User: The target is a peptidyl-prolyl cis-trans isomerase.

Target sequence: MSKTKMPSVQGTKGSKPTLTFPGTEAPEGLHVQLLDAGTGPEVKAGDTISTHYLGQSWDGAVFDNSYDRGRPLSFRVGVGEVIRGWDDGLVGQRVGSRVLLSIPAELGYGDHGVPQAGIKGGATLVFVTEILGIA

Starting minibinder sequence: MKVVVLKVEASDSKEEVREKLEEVIEEVRESEDEEIVLVVALKPPDGEGGKLIGAGATSREELERAIEFIRRLVEEYLEEQ

In silico complex, binder last:
């Protein structure tokens, strides 16, 4: 099937996942892998969606997750309220899906990164994102 | 790409947070970069990873939308404190 070096994901949909990386070298470009297919409506640009997620850089620690906070993140997808890799990876997915995203820096936080959050410049970001609903 | 970060510590007063927010907004509005990513890092009380939202803008319309979204996130955070 896939020849890319995507991380493997442990944990069931609805629970905080963990990631196992195959190495420190991230694949190039945006990679979107459907982990669990949802049966709900398709997400379209401009929709306000609710998500649970965990974000981790290829070379580092988890820098954010909504599972420990116990509250999903709601935002309008496809319009620049989140990094471009999320907009590009989530538009078209169905509610109820869990998606694995590998996001290159140019669609994330660029050459600058977010050192304040432990994200180095040039970092490739990995997210497990679960779409909970459309408002 | 310019990345501008508003970092909110649990120890910041509401007034300090609002001052930081206005400074960040002015910085992004004055920027001439073609793409601006406005980041809000909201630190949780117990030191685990915070909420990290980056709003990317490639036009003045998108920038003002990103600012409005970030204001909402900050006000929601302050109401929870």
């Amino acid at each position: 099937m896939s020849k890319t070096k995507m991380p493997s994901v442990q944990g069931t949909k609805g629970s905080k996942p963990t990631l196992t990386f195959p190495g420190t070298e991230a694949p190039e470009g945006l990679h979107v892998q459907l982990l669990d297919a949802g049966t709900g409506p398709e997400v379209k640009a401009g929709d306000t969606i609710s998500t649970h997620y965990l974000g981790q850089s290829w070379d580092g620690a988890v820098f954010d997750n909504s599972y420990d906070r116990g509250r999903p993140l709601s935002f309008r997808v496809g319009v620049g309220e989140v990094i471009r890799g999320w907009d590009d990876g989530l538009v078209g997915q169905r509610v109820g899906s869990r998606v694995l995203l590998s996001i290159p820096a140019e669609l994330g936080y660029g050459d600058h990164g977010v050192p304040q959050a432990g994200i180095k410049g040039g970092a490739t970001l990995v997210f497990v994102t679960e779409i909970l609903g459309i408002a | 790409m310019k990345v501008v970060v508003l970092k909110v510590e649990a120890s910041d007063s509401k007034e300090e947070v609002r001052e930081k927010l206005e400074e960040v907004i002015e910085e992004v509005r004055e920027s001439e970069d073609e793409e601006i990513v406005l980041v809000v890092a909201l630190k949780p009380p117990d030191g685990e990873g915070g909420k990290l939202i980056g709003a990317g803008a490639t036009s003045r319309e998108e920038l003002e939308r990103a600012i409005e979204f970030i204001r909402r996130l900050v006000e929601e955070y302050l109401e929870e404190q």

Reply: All structures and binding effects here are computed predictions, untested by experiment.

User: The binder's I53, in strand 3, rests against target L73. Does I53V weaken binding?

Reply: No, predicted binding looks unaffected. Valine still reaches L73, so the extra methyl group seems dispensable. The starting design remains the reference.

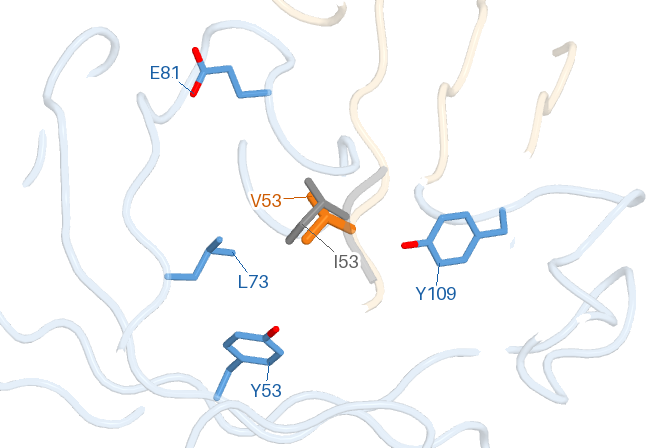
I53V near target L73, with the old side chain gray, the new one orange and target residues blue. The close-ups each come from a single predicted structure, whose polar contacts are dashed; a bond that most other predictions lack is treated as absent in the text.

User: Binder L52, on the same strand, contacts target F63, D64, Y109 and A117, with a backbone hydrogen bond to D64. Does L52Y raise, lower or preserve binding?

Reply: It is predicted to preserve it. Tyrosine keeps these contacts except Y109, suggesting that another large side chain can serve here. The reference is unchanged.

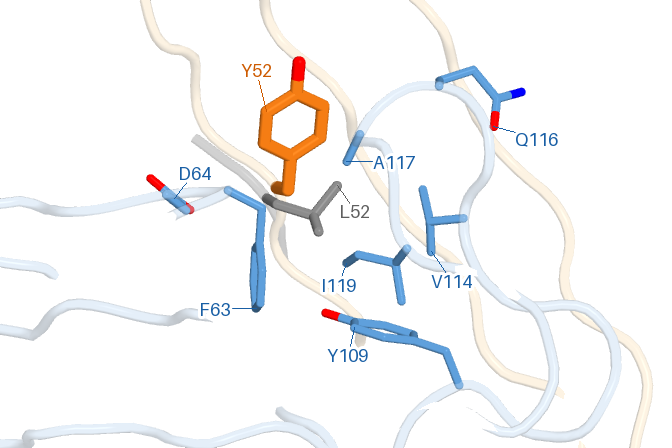
L52Y among target F63, D64, Y109 and A117.

User: If that leucine became alanine, L52A, would the binder lose grip?

Reply: Yes, its grip is expected to loosen. The mutant cannot be placed reliably on the target, so its contacts are unknown. Alanine may be too small for the space that leucine or tyrosine fills.

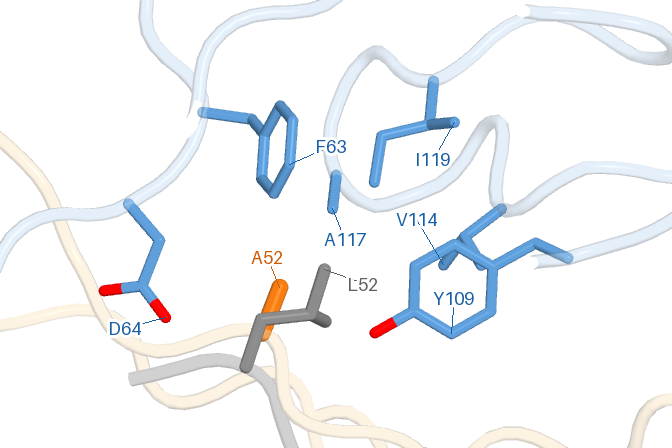
L52A with target F63, D64, Y109 and A117.

User: The binder's loop residue P44 has no consistent target contact, while its K51, in strand 3, lies against target R69. Do P44D and K51Q together make it stickier?

Reply: Yes, much stickier in the predictions, and this mutant becomes the reference. D44 grazes R69, and Q51 still lies against it. Binder V5 gains contact with target V114, and binder T58 hydrogen-bonds to target R84. Removing a positive charge and adding a negative one near R69 plausibly helps, though neither substitution can be credited alone.

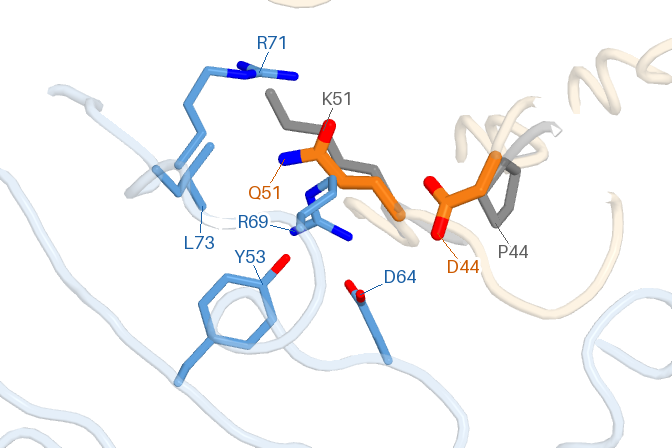
P44D and K51Q with target D64, R69 and R71.

User: Binder G54, in strand 3, makes backbone hydrogen bonds to target Y109 and the backbone of I83. Could G54L give a tighter hold?

Reply: No, the modeled hold is far looser. Leucine meets target Y109 and F127, but both hydrogen bonds vanish, and binder V5, K7 and I53 lose contacts. A bulky side chain probably keeps the strand from approaching closely.

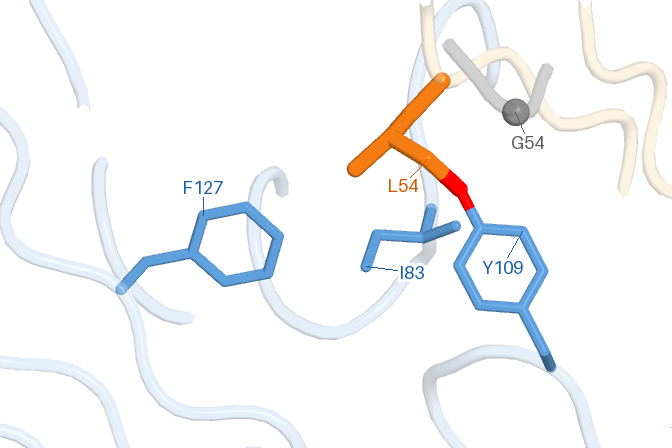
G54L beside target I83, Y109 and F127.

User: Farther along, binder G56 pairs backbone to backbone with target G80. Does G56S improve complementarity?

Reply: Yes, predicted binding improves, and G56S joins the reference. Serine keeps the G80 bond and adds one to the backbone of target V82, although binder T58 loses its bond to target R84. The small hydroxyl group likely suits this stretch of exposed target backbone.

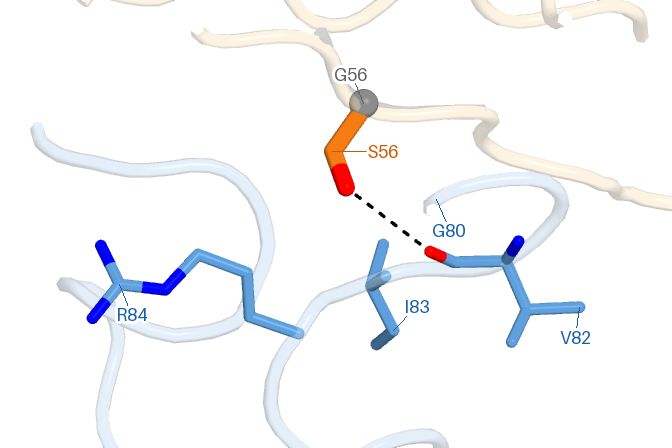
G56S near target G80, V82 and R84.

User: Binder M1, in the terminal loop, leans on target Y109. Does M1H weaken binding?

Reply: Yes, predicted binding falls sharply. Histidine only brushes target G110. Binder V3 loses target H112, though binder L52 gains target I119. The rigid, polar ring seems a poor replacement for flexible methionine against Y109.

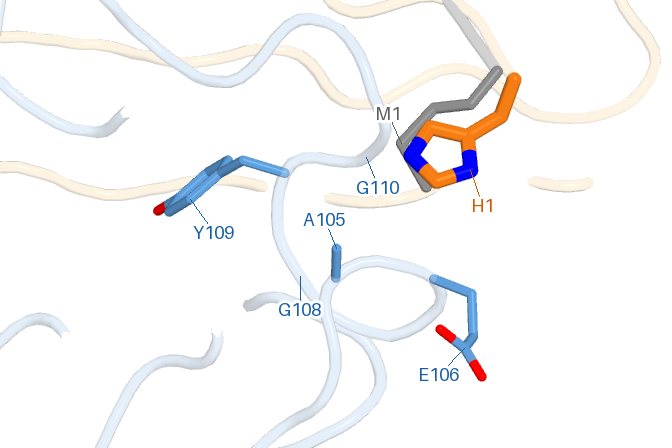
M1H with target Y109 and G110.

User: Binder V39, in strand 2, sits against target Y109 and V114. Does V39I raise, lower or preserve binding?

Reply: It lowers computed binding greatly. Isoleucine keeps both contacts, but binder M1 loses target Y109, and binder V5 loses target V114 and Q116. An extra methyl group in a snug site may push the neighboring binder residues away.

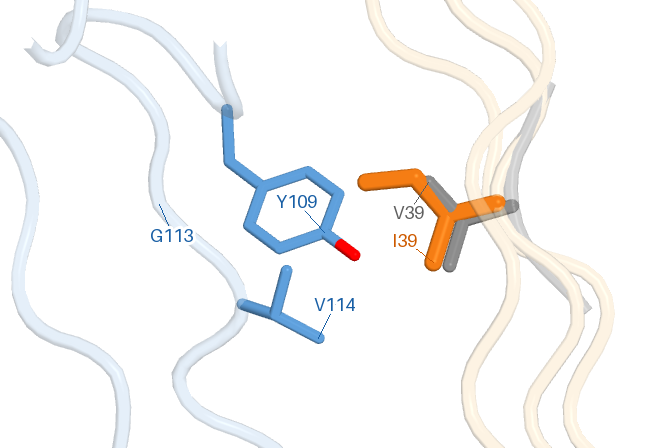
V39I beside target Y109, G113 and V114.

User: Binder M1 contacts target Y109, and binder E76, in helix 2, just reaches target R71. Would a mutant with M1Q and E76W lose grip?

Reply: Yes, its predicted grip loosens greatly. W76 settles against R71, but Q1 only skims target E106 and G108 through D111. Losing methionine's hydrophobic contact is a plausible cause, but the two substitutions' effects cannot be separated.

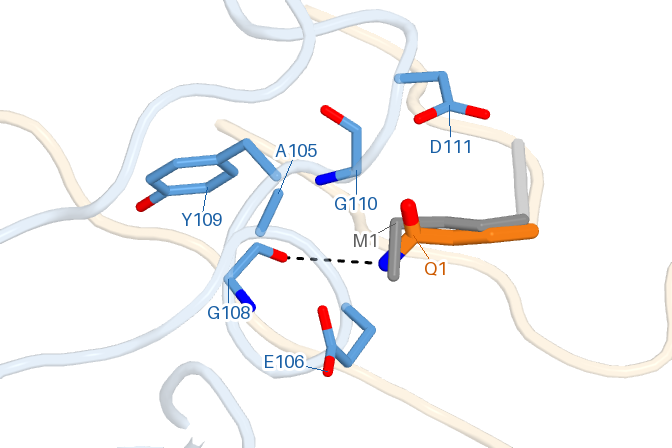
M1Q near target E106, Y109, G110 and D111.

User: Does M1I, a hydrophobic replacement for the methionine on target Y109, make the binder stickier?

Reply: No, it is predicted to be less sticky. Isoleucine contacts target E106 instead. Hydrophobicity alone seems insufficient, perhaps because the shorter, branched chain lacks methionine's reach.

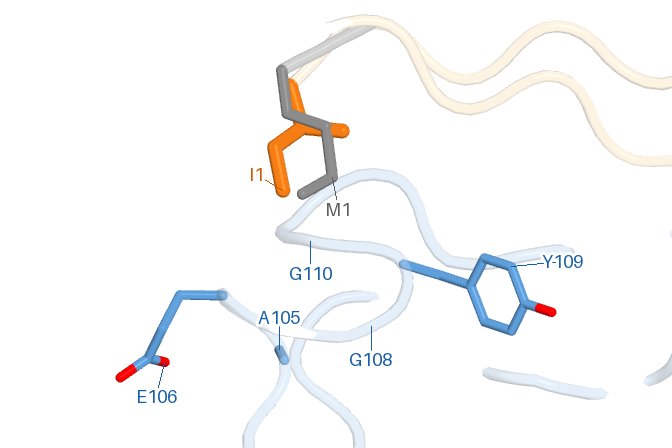
M1I with target E106 and Y109.

User: Binder F69, in helix 2, lies against target F75 and E81. Could F69Y tighten the hold?

Reply: No, a looser hold is expected. Tyrosine keeps both contacts, while binder G54 loses its hydrogen bond to target Y109. The added hydroxyl may shift how the binder sits, though the local contacts do not show how.

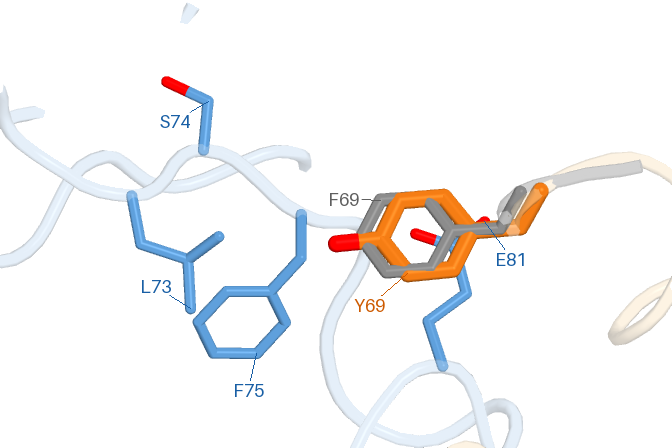
F69Y beside target F75 and E81.

User: Binder G50, in strand 3, makes a backbone hydrogen bond to target R69. Does G50Q improve complementarity?

Reply: Yes, modeled binding improves, and G50Q is carried into the reference. Glutamine retains that bond and adds hydrogen bonds to the backbones of target F63 and A117. Bridging these parts of the target with a long polar side chain apparently outweighs the packing lost between binder L52 and target D64.

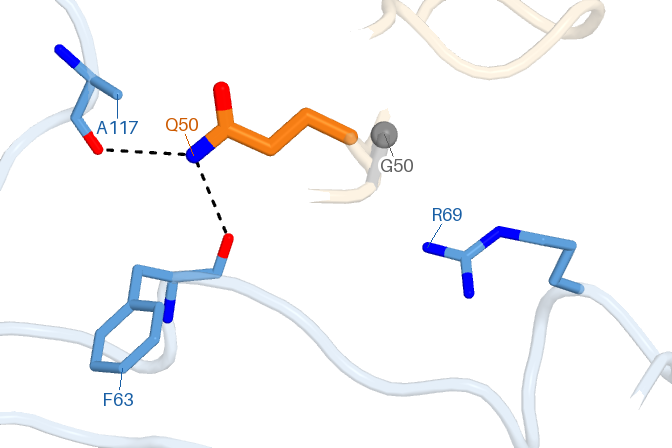
G50Q among target F63, R69 and A117.

User: Binder M1 still rests on target Y109. Does M1Y weaken binding?

Reply: Yes, it is predicted to. Tyrosine makes only glancing contact with target Y109, G110 and D111, and binder V37 loses Y109. A broad ring probably cannot settle where the slender methionine does.

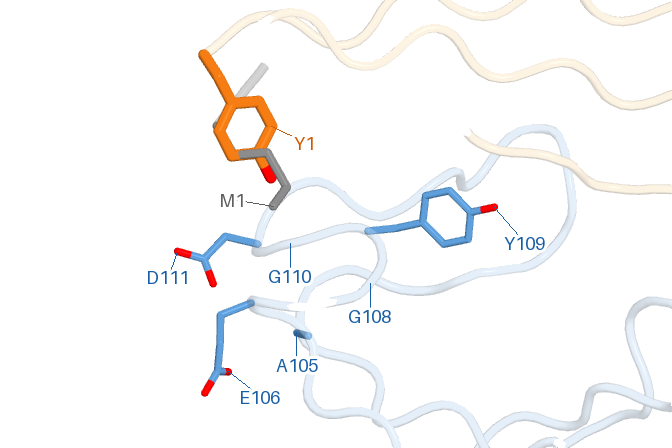
M1Y near target Y109, G110 and D111.

User: Binder Q51 lies along target R69. Does Q51V raise, lower or preserve binding?

Reply: It lowers predicted binding. Valine still touches R69, and binder L52 regains its packing against target D64, so the contacts do not explain the drop. A longer, polar side chain may suit the arginine's surroundings better.

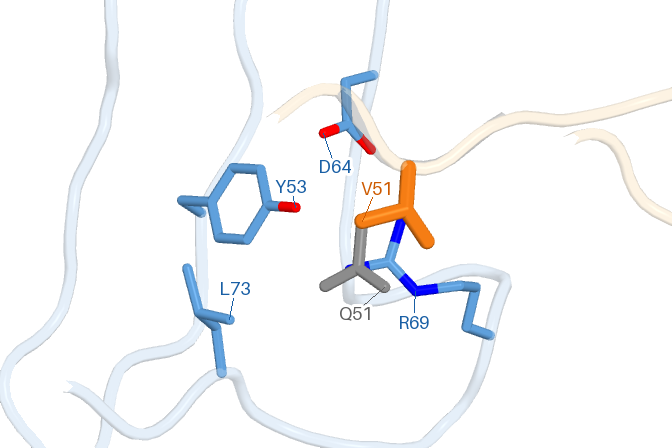
Q51V with target D64 and R69.

User: Binder A57, in strand 3, grazes target R84, while binder F69 contacts target F75 and E81. Would a mutant with A57Q and F69Y lose grip?

Reply: Yes, its computed grip is far looser. Q57 brushes target G80 and E81, and Y69 keeps phenylalanine's partners. Binder E35 gains a salt bridge to target R84 and binder L52 packs against target D64, but binder K7, Q50 and G54 lose hydrogen bonds to target Q116, F63 and Y109, respectively. Those losses may account for the result. F69Y alone is unfavorable in an earlier reference, so it probably contributes, but A57Q's share is uncertain.

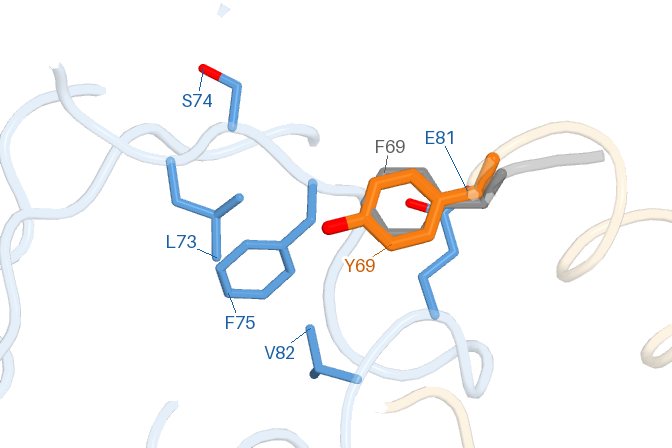
F69Y from the double mutant, with target F75, E81 and V82.

User: Binder G54 still hydrogen-bonds through its backbone to target I83 and Y109. Does G54F make the binder stickier?

Reply: No, it is modeled as far less sticky. Phenylalanine contacts target G80, V82, I83 and Y109, but both hydrogen bonds disappear. The binder's own L73 meets target L73 and its E76 forms a salt bridge with target R71, while its V5, V37 and I53 lose contacts. As with leucine, bulk here likely pries the strand away.

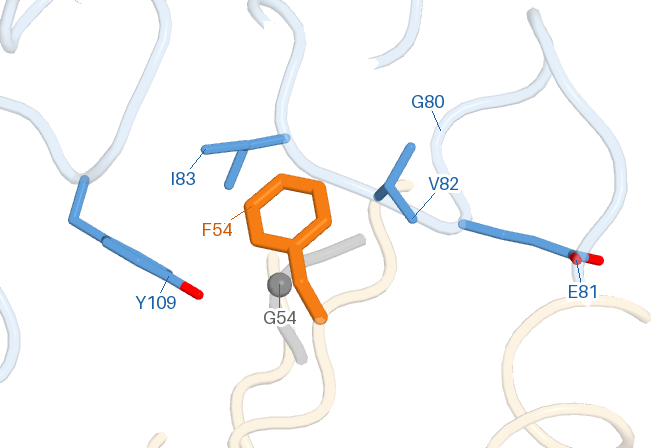
G54F among target G80, V82, I83 and Y109.

User: Which design ranks best overall?

Reply: The reference carrying P44D, G50Q, K51Q and G56S. It is predicted to bind far better than the start, and its interface is modeled with confidence.

Final sequence: MKVVVLKVEASDSKEEVREKLEEVIEEVRESEDEEIVLVVALKDPDGEGQQLIGASATSREELERAIEFIRRLVEEYLEEQ

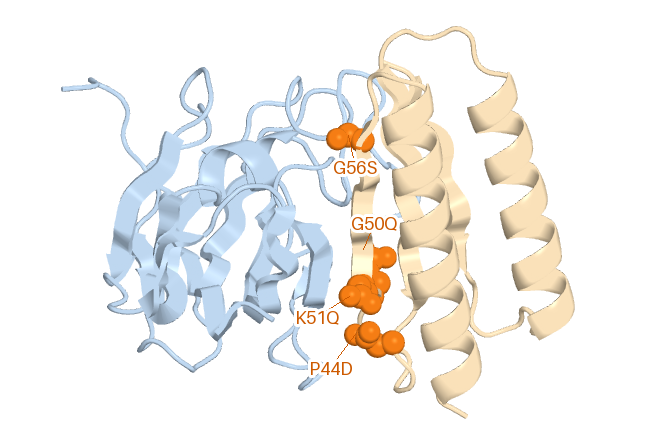
The final complex, with the target pale blue, the binder pale orange and the side chains that differ from the start as orange spheres.

User: What does this target want from a binder?

Reply: The predictions favor a strand 3 that lies close enough to hydrogen-bond with the target's backbone. That means glycine at binder position 54 against target I83, serine at 56 beside target G80 and V82, and glutamine at 50 reaching target F63 and A117. Binder position 52 suits a large side chain, leucine or tyrosine, while 53 accepts isoleucine or valine. Near target R69, the favored pair is a neutral, polar Q51 and an acidic D44, which forms a salt bridge with R69 in the final model.

Around target Y109 and V114, the predictions favor closely fitted hydrophobic residues on the binder: methionine at 1 and valine at 39, with V5 and V37 alongside. On helix 2, they prefer phenylalanine at 69 against target F75 and E81.

They argue against bulk at binder position 54, alanine at 52, valine at 51 and replacing M1. Even one added methyl group at 39 or hydroxyl at 69 lowers predicted binding, with the local contacts intact but others lost elsewhere.